Q: What surface of the target does the binder cover?

A: Mainly the face of a beta sheet, with some bordering loops, on adenosylmethionine decarboxylase from Chloroflexota. The binder is a 75-residue minibinder that lays two helices across it. Every structure and outcome here is computed, and none has been confirmed by experiment.

Q: These are the starting sequences.

Target: MARREVASKNCFQIVTKRKGVGPMHLIIDGYVRDPKKIQDKEFIYRFLDTYPSQIKMTKVSSPQVSQHVRASQSNHPGISGFVLLAESHISIHIFPERSYVNIDIFSCGDFDPEEAMKTIEREFGLIGARSYAINRPHADVE

Binder: GGPFAEALRQFEAERQYRLMEGKLRRRDRFLRGVLRDPDFSEEEKEIVREILEFNQFQLRELREIHREALRRQRR

Predicted structure:
């Protein structure tokens, strides 16, 4: 019996200790079908600027995005950016030499990590993506 | 516009970077806590170790974002 369908689909894994409402850390990484899209600093800025409202979160400031050659890279500038939300943040890191993206959402507010992963997968055209959701309820606050 | 508006934007950008640095350092402590928790499997902890390494990369990238904002004043 072939497992080809599972190997060709983007994967979502939950790393969670307890069920319940609490901080959610969603991490998504994967390759993109159209690498030109992720080399566009304006696209990255606009995603950070507009996506928070789709998950019912409010920006507290404009996104910050930088395109620069990283110390361990040759002459392929990467893009890194973030946006701060009321009690959350989103960050993005682009690795153009591998057509690869990492997107990172941390939120104390309610959002559906599986729905967020599907939206991001579509927006970036991800292939071979991995995603992890880590949840620690507020009861873990020391 | 003008020098005053530019200074205000730079001050706010620096404040944002300090806040984001604090968030990433808190996440470092959270992830290390997961690594010490015996209720997580070794497979789950391996994923967390990968994320923890990436958190350190994010801290370095945040510093580069901050340096780039300051360099916009190049003359």
């Amino acid at each position: 019996m072939a497992r080809r369908e599972v190997a060709s689909k983007n994967c979502f894994q939950i790393v969670t200790k307890r069920k319940g409402v609490g901080p959610m850390h969603l991490i998504i990484d994967g390759y993109v079908r159209d690498p030109k899209k992720i080399q566009d600093k304006e696209f990255i800025y606009r995603f950070l600027d507009t996506y928070p409202s789709q998950i019912k979160m409010t920006k507290v400031s404009s996104p910050q995005v930088s395109q620069h050659v990283r110390a361990s890279q040759s002459n392929h500038p990467g893009i890194s950016g973030f946006v701060l939300l009321a009690e959350s943040h989103i960050s993005i890191h682009i690795f153009p030499e591998r057509s690869y993206v990492n997107i990172d959402i941390f939120s104390c507010g309610d959002f559906d990590p599986e729905e967020a992963m599907k939206t991001i997968e579509r927006e970036f055209g991800l292939i071979g993506a991995r995603s992890y959701a880590i949840n620690r309820p507020h009861a873990d606050v020391e | 516009g003008g020098p005053f508006a530019e200074a205000l934007r730079q001050f706010e950008a620096e404040r944002q970077y300090r806040l984001m640095e604090g968030k990433l350092r808190r996440r470092d402590r959270f992830l290390r806590g997961v690594l010490r928790d015996p209720d997580f499997s070794e497979e789950e902890k391996e994923i967390v170790r990968e994320i923890l390494e990436f958190n350190q990369f994010q801290l370095r990238e945040l510093r580069e974002i901050h340096r780039e904002a300051l360099r916009r004043q190049r003359r």

Where do the helices sit at the outset?

A: Helix 1 runs from the target's F82 and L84 past H89 and H25 to I134. Helix 2 crosses the target's Y132, I27, H93 and S80. Every edit is to the binder, and each mutant is built on the running best, which is replaced only when a mutant ranks above it.

Q: How should the I65M mutant be ranked against the running best, for now the starting design?

A: Above it in predicted binding, so M65 is carried forward. This helix 2 position lies against the target's Q64, S66, S80 and F82 before and after the edit. Methionine is longer and more flexible than isoleucine and may fit that shallow patch more closely. Nearby, the binder's Q16 gains contact with the target's Q64, and the binder's E68 with the target's H68.

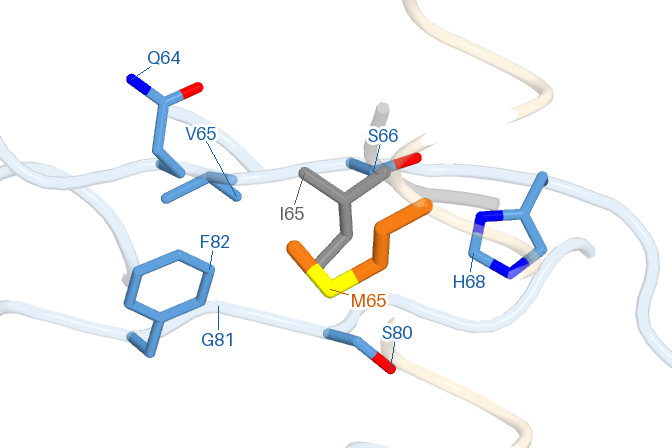
I65M, with the old side chain in gray, the new one in orange, and target residues including Q64, S66, S80 and F82 in blue. These views use one predicted model apiece and draw its polar contacts as dashes; a bond that most other predictions lack is treated as absent in the text.

Q: Is R26→E + R27→K + E61→R a neutral change as far as binding goes?

A: No, it is predicted to be very detrimental, and the binder sits differently. On helix 1, E26 gives up the arginine's contacts with the target's D140 to E142, while K27 keeps the salt bridge to the target's D104. On helix 2, R61 loses the glutamate's salt bridge to the target's R70 and brings a like charge into that region. Either charge reversal could be responsible.

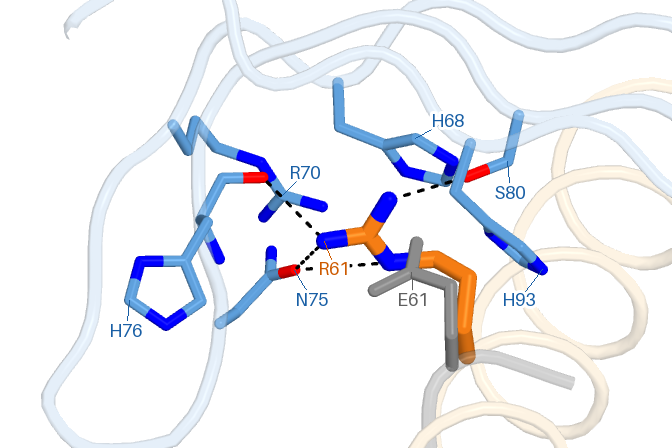
E61→R, shown with the target's H68, R70, H76, S80 and H93.

Q: Would the L19→I + R27→Q + L31→H mutant bind less well than the running best?

A: No, it is predicted to bind better, and all three helix 1 edits are carried forward. I19 stays against the target's L84. Q27 gives up the salt bridge to the target's D104 and the hydrogen bond to H25, but bonds to H89 and touches F106. Where leucine only grazed the target's I134, H31 rests against it and hydrogen-bonds to H25. Polar groups that suit these target histidines may be the advantage, though no edit can be credited alone.

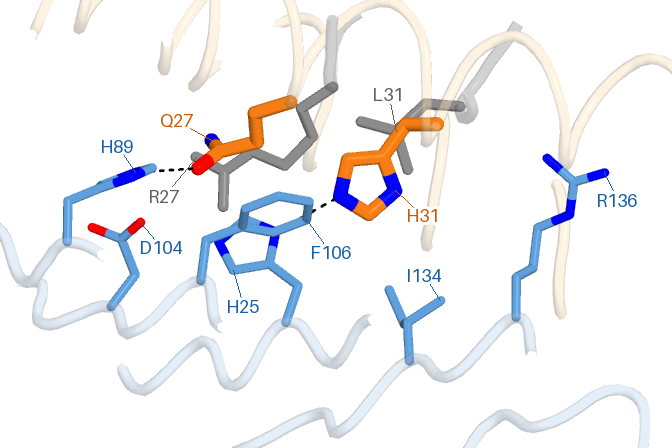
R27→Q and L31→H, shown with the target's H25, H89, D104, F106 and I134.

Q: Would the F57→W mutant bind better or worse than the running best?

A: Neither; the prediction is about the same, so F57 stays. Both rings, on helix 2, meet the target's R70, H93 and F95. The larger one finds no new partner.

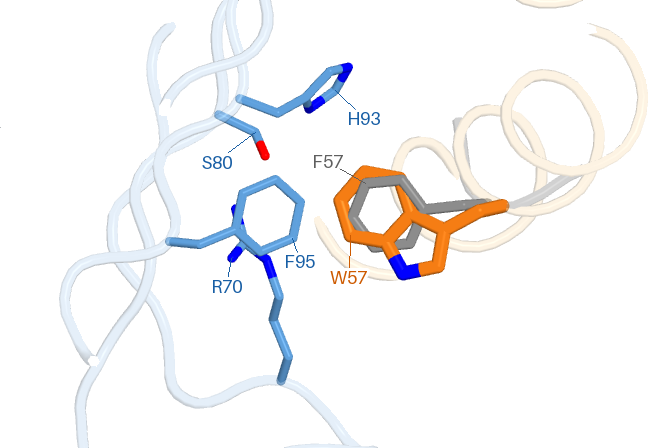
F57→W, shown with the target's R70, H93 and F95.

Q: Where should Y17→H + K23→L + F57→W be ranked?

A: Far below the running best in predicted binding, with the binder repositioned. On helix 1, the tyrosine lay against the target's F82 and hydrogen-bonded to Q64, whereas H17 has no lasting contact. L23 keeps the lysine's partners, the target's L84 and H89, and adds F82, while W57 retains only F95. Since F57→W is tolerated alone, suspicion falls on the other edits or the combination.

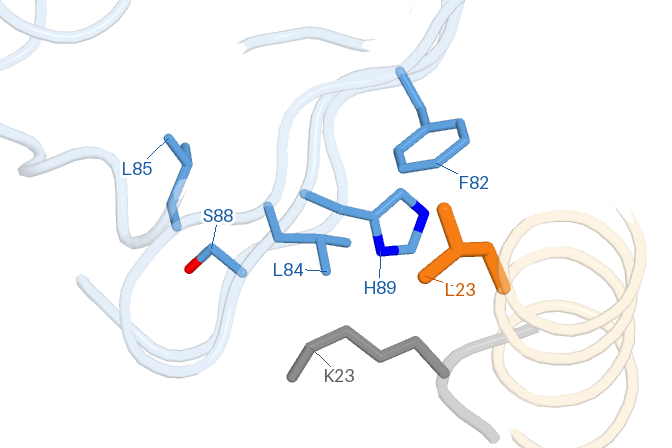
K23→L, shown with the target's F82, L84 and H89.

Q: Is K23→L neutral on its own?

A: Yes, it is predicted to be neutral, and is not kept. Leucine stays against the target's H89 and trades L84 for E87 and S88, so the lysine's charge appears dispensable. That points to Y17→H, or to the edits acting together, as the problem in the previous mutant.

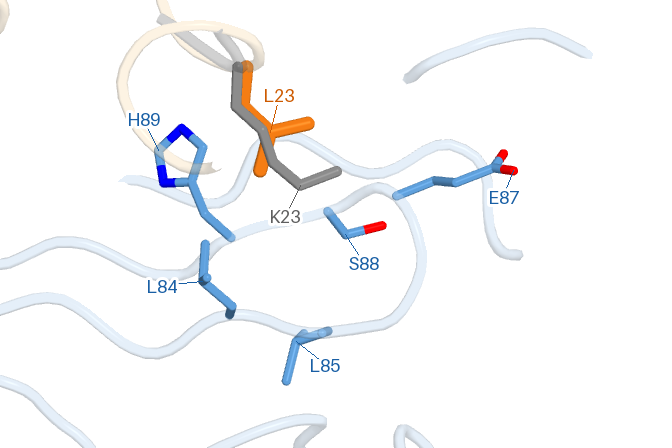
K23→L, shown with the target's L84, E87, S88 and H89.

Q: Would K23→Q + R29→H + F54→L bind less well than the running best?

A: Yes, less well, according to the prediction. Q23 leaves the target's L84 but hydrogen-bonds to H89, and H29 on helix 1 loses the arginine's contact with the target's E142. On helix 2, the phenylalanine lay against the target's H93 and N102, while L54 turns to I27 and Y132. Losing a flat ring from the middle of the sheet is a plausible cost, but it is not isolated here.

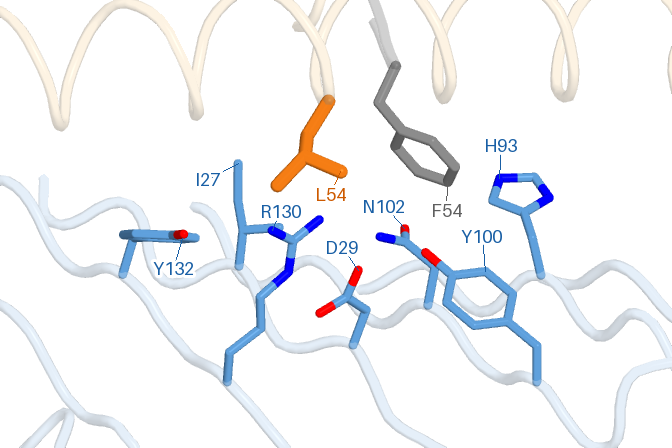
F54→L, shown with the target's I27, H93, N102 and Y132.

Q: Would K23→I + R29→N + Q58→L bind better or worse?

A: Much worse than the running best, by prediction, and the binder moves on the target. I23 touches the target's F82 as well as L84 and H89, and N29 hydrogen-bonds to E142. On helix 2, Q58 made hydrogen bonds to the target's S91 and D104, which leucine cannot do. Leaving those polar groups without their partner may be costly, though the branched I23 could also contribute.

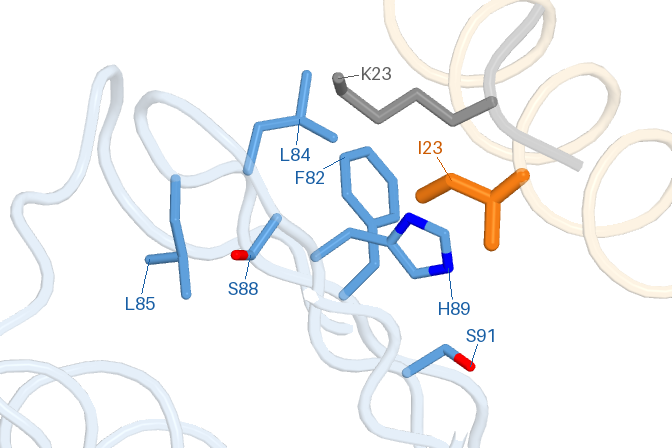
K23→I, shown with the target's F82, L84 and H89.

Q: How should A13→V + Q16→D + R26→A be ranked?

A: Level with the running best in predicted binding, so none is kept. On helix 1, positions 13 and 26 only skim the target with either side chain. D16 preserves the glutamine's hydrogen bond to the target's S61 and its contact with L84, but falls short of Q64 and F82.

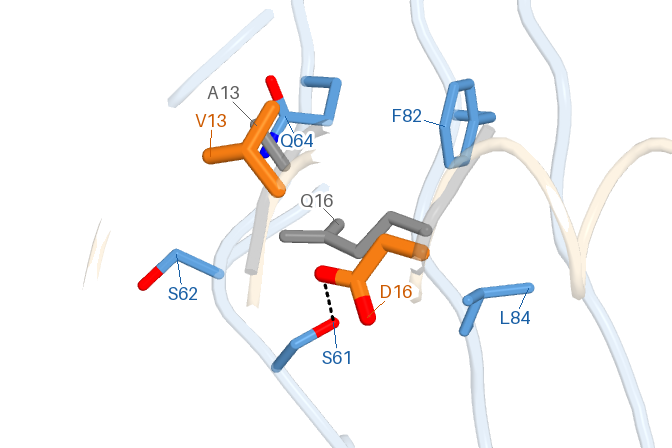
Q16→D and A13→V, shown with the target's S61, Q64, F82 and L84.

Q: Is Q16→D alone a neutral change?

A: Yes, the prediction is neutral. Aspartate again holds the target's S61 and L84. Elsewhere, the binder's Y17 loses its hydrogen bond to the target's Q64, and the binder's Q58 its bond to S91, so neither bond seems essential.

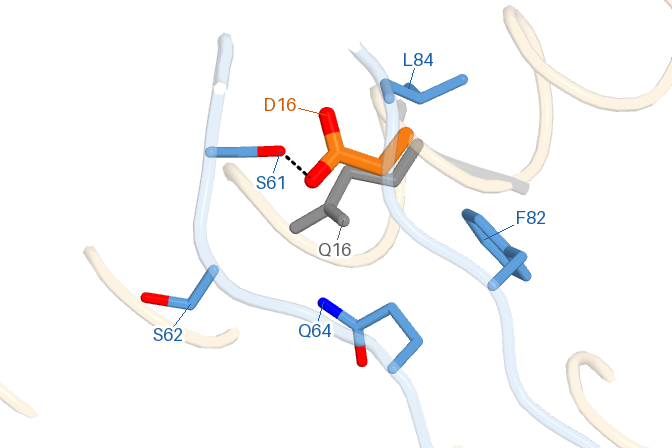
Q16→D, shown with the target's S61, Q64, F82 and L84.

Q: Would Q16→N bind less well than the running best?

A: No, it is expected to bind about as well. Asparagine stays against the target's F82 and L84 but makes no hydrogen bond to S61, which suggests that this bond is optional too.

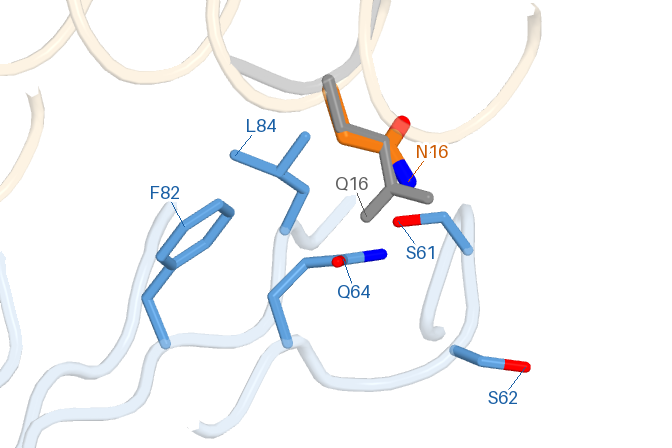
Q16→N, shown with the target's S61, F82 and L84.

Q: Would F40→Y + E44→W + E61→W bind better or worse?

A: Far worse, in the prediction. In the binder's loop, Y40 keeps the target's V15 and K17 and bonds to the backbone of N135, but leaves T16 and R136. W44 on helix 2 spreads from the target's V15 to Q13 and Y132. W61 keeps a hydrogen bond to the target's H68 but loses those to S80 and the salt bridge to R70, and the binder's M65 comes away from S80. A bulky ring may crowd that polar site, though the other edits could share the blame.

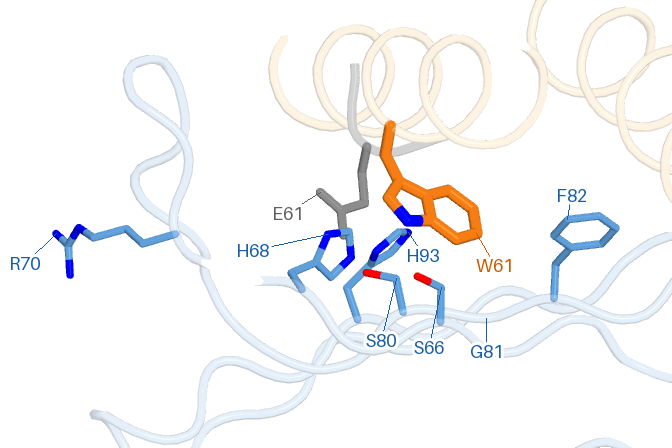
E61→W, shown with the target's H68, R70, S80, F82 and H93.

Q: How should the D37→E mutant be ranked?

A: Level with the running best, as predicted binding goes. This loop residue swaps a salt bridge with the target's K17 for one with R136, apparently an even exchange.

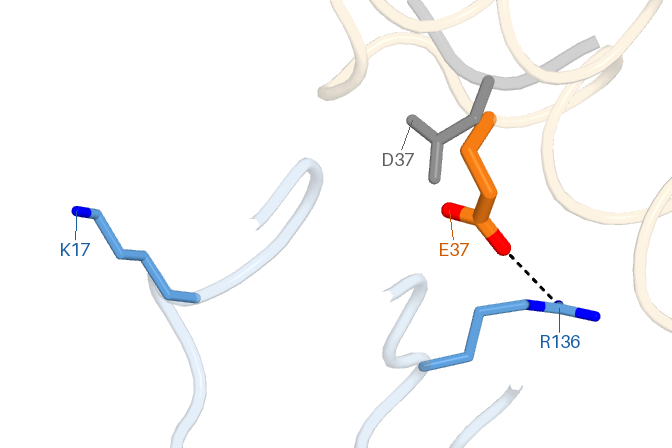
D37→E, shown with the target's K17 and R136.

Q: Is K23→T a neutral change?

A: No, it is predicted to be detrimental. Threonine keeps the target's H89 but loses L84. The tolerated leucine loses L84 too, but picks up other neighbours, whereas threonine gains none. It may simply be too short, and its branching near the backbone is also less suited to a helix.

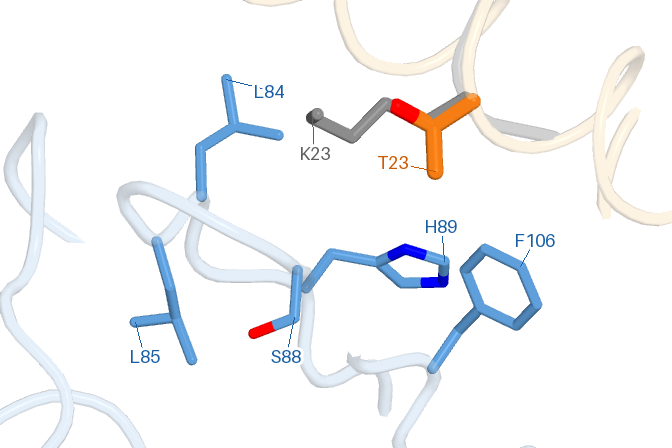
K23→T, shown with the target's L84, S88 and H89.

Q: Would K23→L + F54→A + E68→H bind less well than the running best?

A: Yes, far less well, by prediction. L23 now touches only the target's H89, and the new histidine on helix 2 meets the target's H68 as the glutamate did. A54 reaches only the target's I27, leaving H93 and N102. With K23→L neutral alone, and the earlier mutant lacking F54 also ranked lower, the missing ring is the likeliest cause.

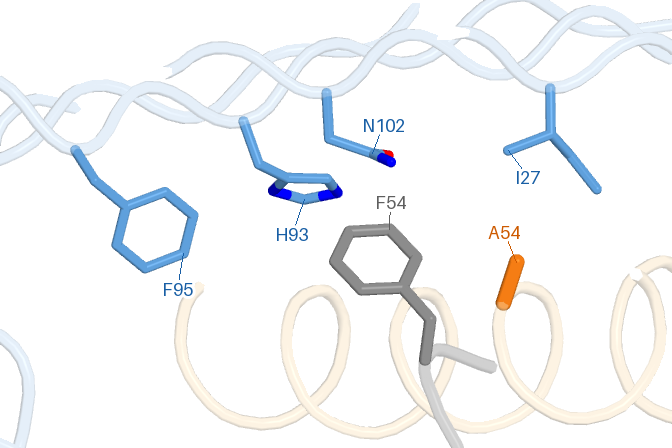
F54→A, shown with the target's I27, H93 and N102.

Q: Would Q16→D + V34→I + E61→N bind better or worse?

A: Neither; it is expected to bind about the same. D16 hydrogen-bonds to the target's S61 and Q64, and I34 on helix 1 touches the target's R136 as valine did. N61 gives up the salt bridge but hydrogen-bonds to the target's H68, R70 and S80. Set beside the arginine and tryptophan mutants, this suggests that a compact hydrogen-bonding group matters more here than negative charge.

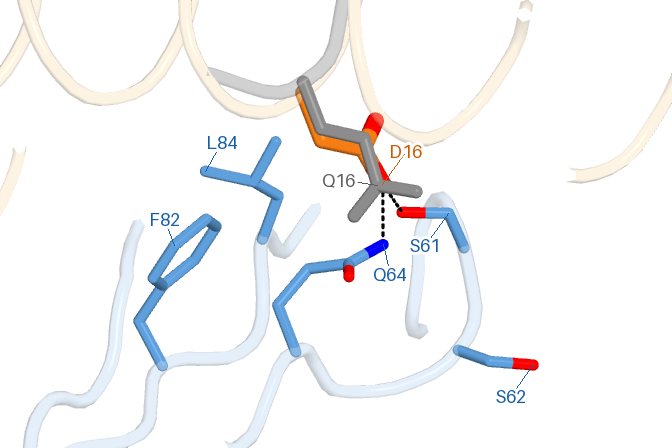
Q16→D, shown with the target's S61, Q64, F82 and L84.

Q: How should the Q16→E mutant be ranked?

A: Level with the running best in predicted binding, so Q16 stays. Glutamate hydrogen-bonds to the target's S61 and Q64 and stays against L84, while losing F82. Acids and amides seem interchangeable at this position.

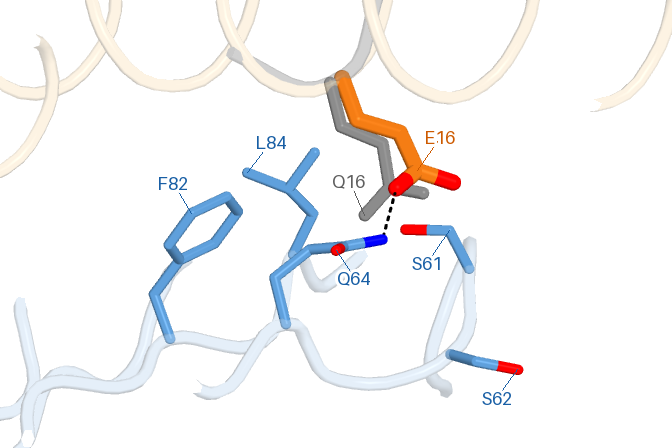
Q16→E, shown with the target's S61, Q64, F82 and L84.

Q: Which design is best overall?

A: The one carrying L19→I + R27→Q + L31→H + I65→M. It is predicted to bind far better than the start, with a confidently modelled interface.

Final binder: GGPFAEALRQFEAERQYRIMEGKLRRQDRFHRGVLRDPDFSEEEKEIVREILEFNQFQLRELREMHREALRRQRR

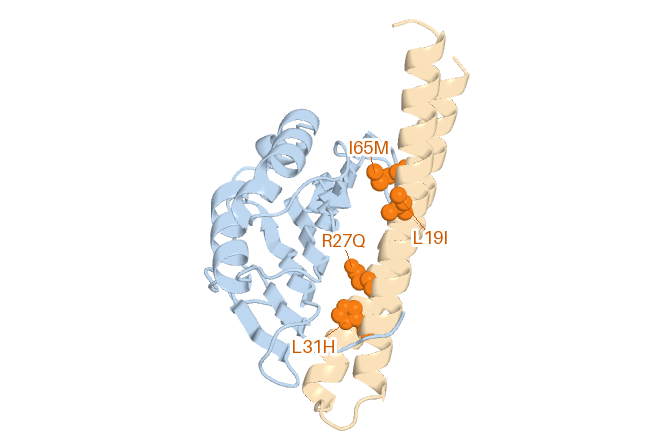
The whole final complex, with the target in pale blue, the binder in pale orange, and side chains that differ from the start as orange spheres.

Q: What does this target want from a binder?

A: The predictions favor hydrophobic cover around the target's F82 and L84, supplied by the binder's Y17, I19, M20, L62 and M65. Methionine over isoleucine at 65 is the only gain traced to a single edit. They also favor the binder's Q27 and H31, introduced together with I19, as hydrogen-bonding partners for the target's H89 and H25. The binder's F30 and F40 cover the region around the target's R136, although their individual worth is unresolved.

On helix 2, the evidence from combined edits favors a ring at 54 against the target's H93, glutamine at 58 facing D104, and glutamate or asparagine at 61 among H68, R70 and S80. There is latitude elsewhere in the binder: an acid or amide at 16, lysine or leucine at 23, either acid at 37, and phenylalanine or tryptophan at 57.

The predictions argue against threonine at 23. Less certainly, because these edits never come alone, they argue against shrinking Y17 or F54, making 58 hydrophobic, and putting a bulky or positive side chain at 61.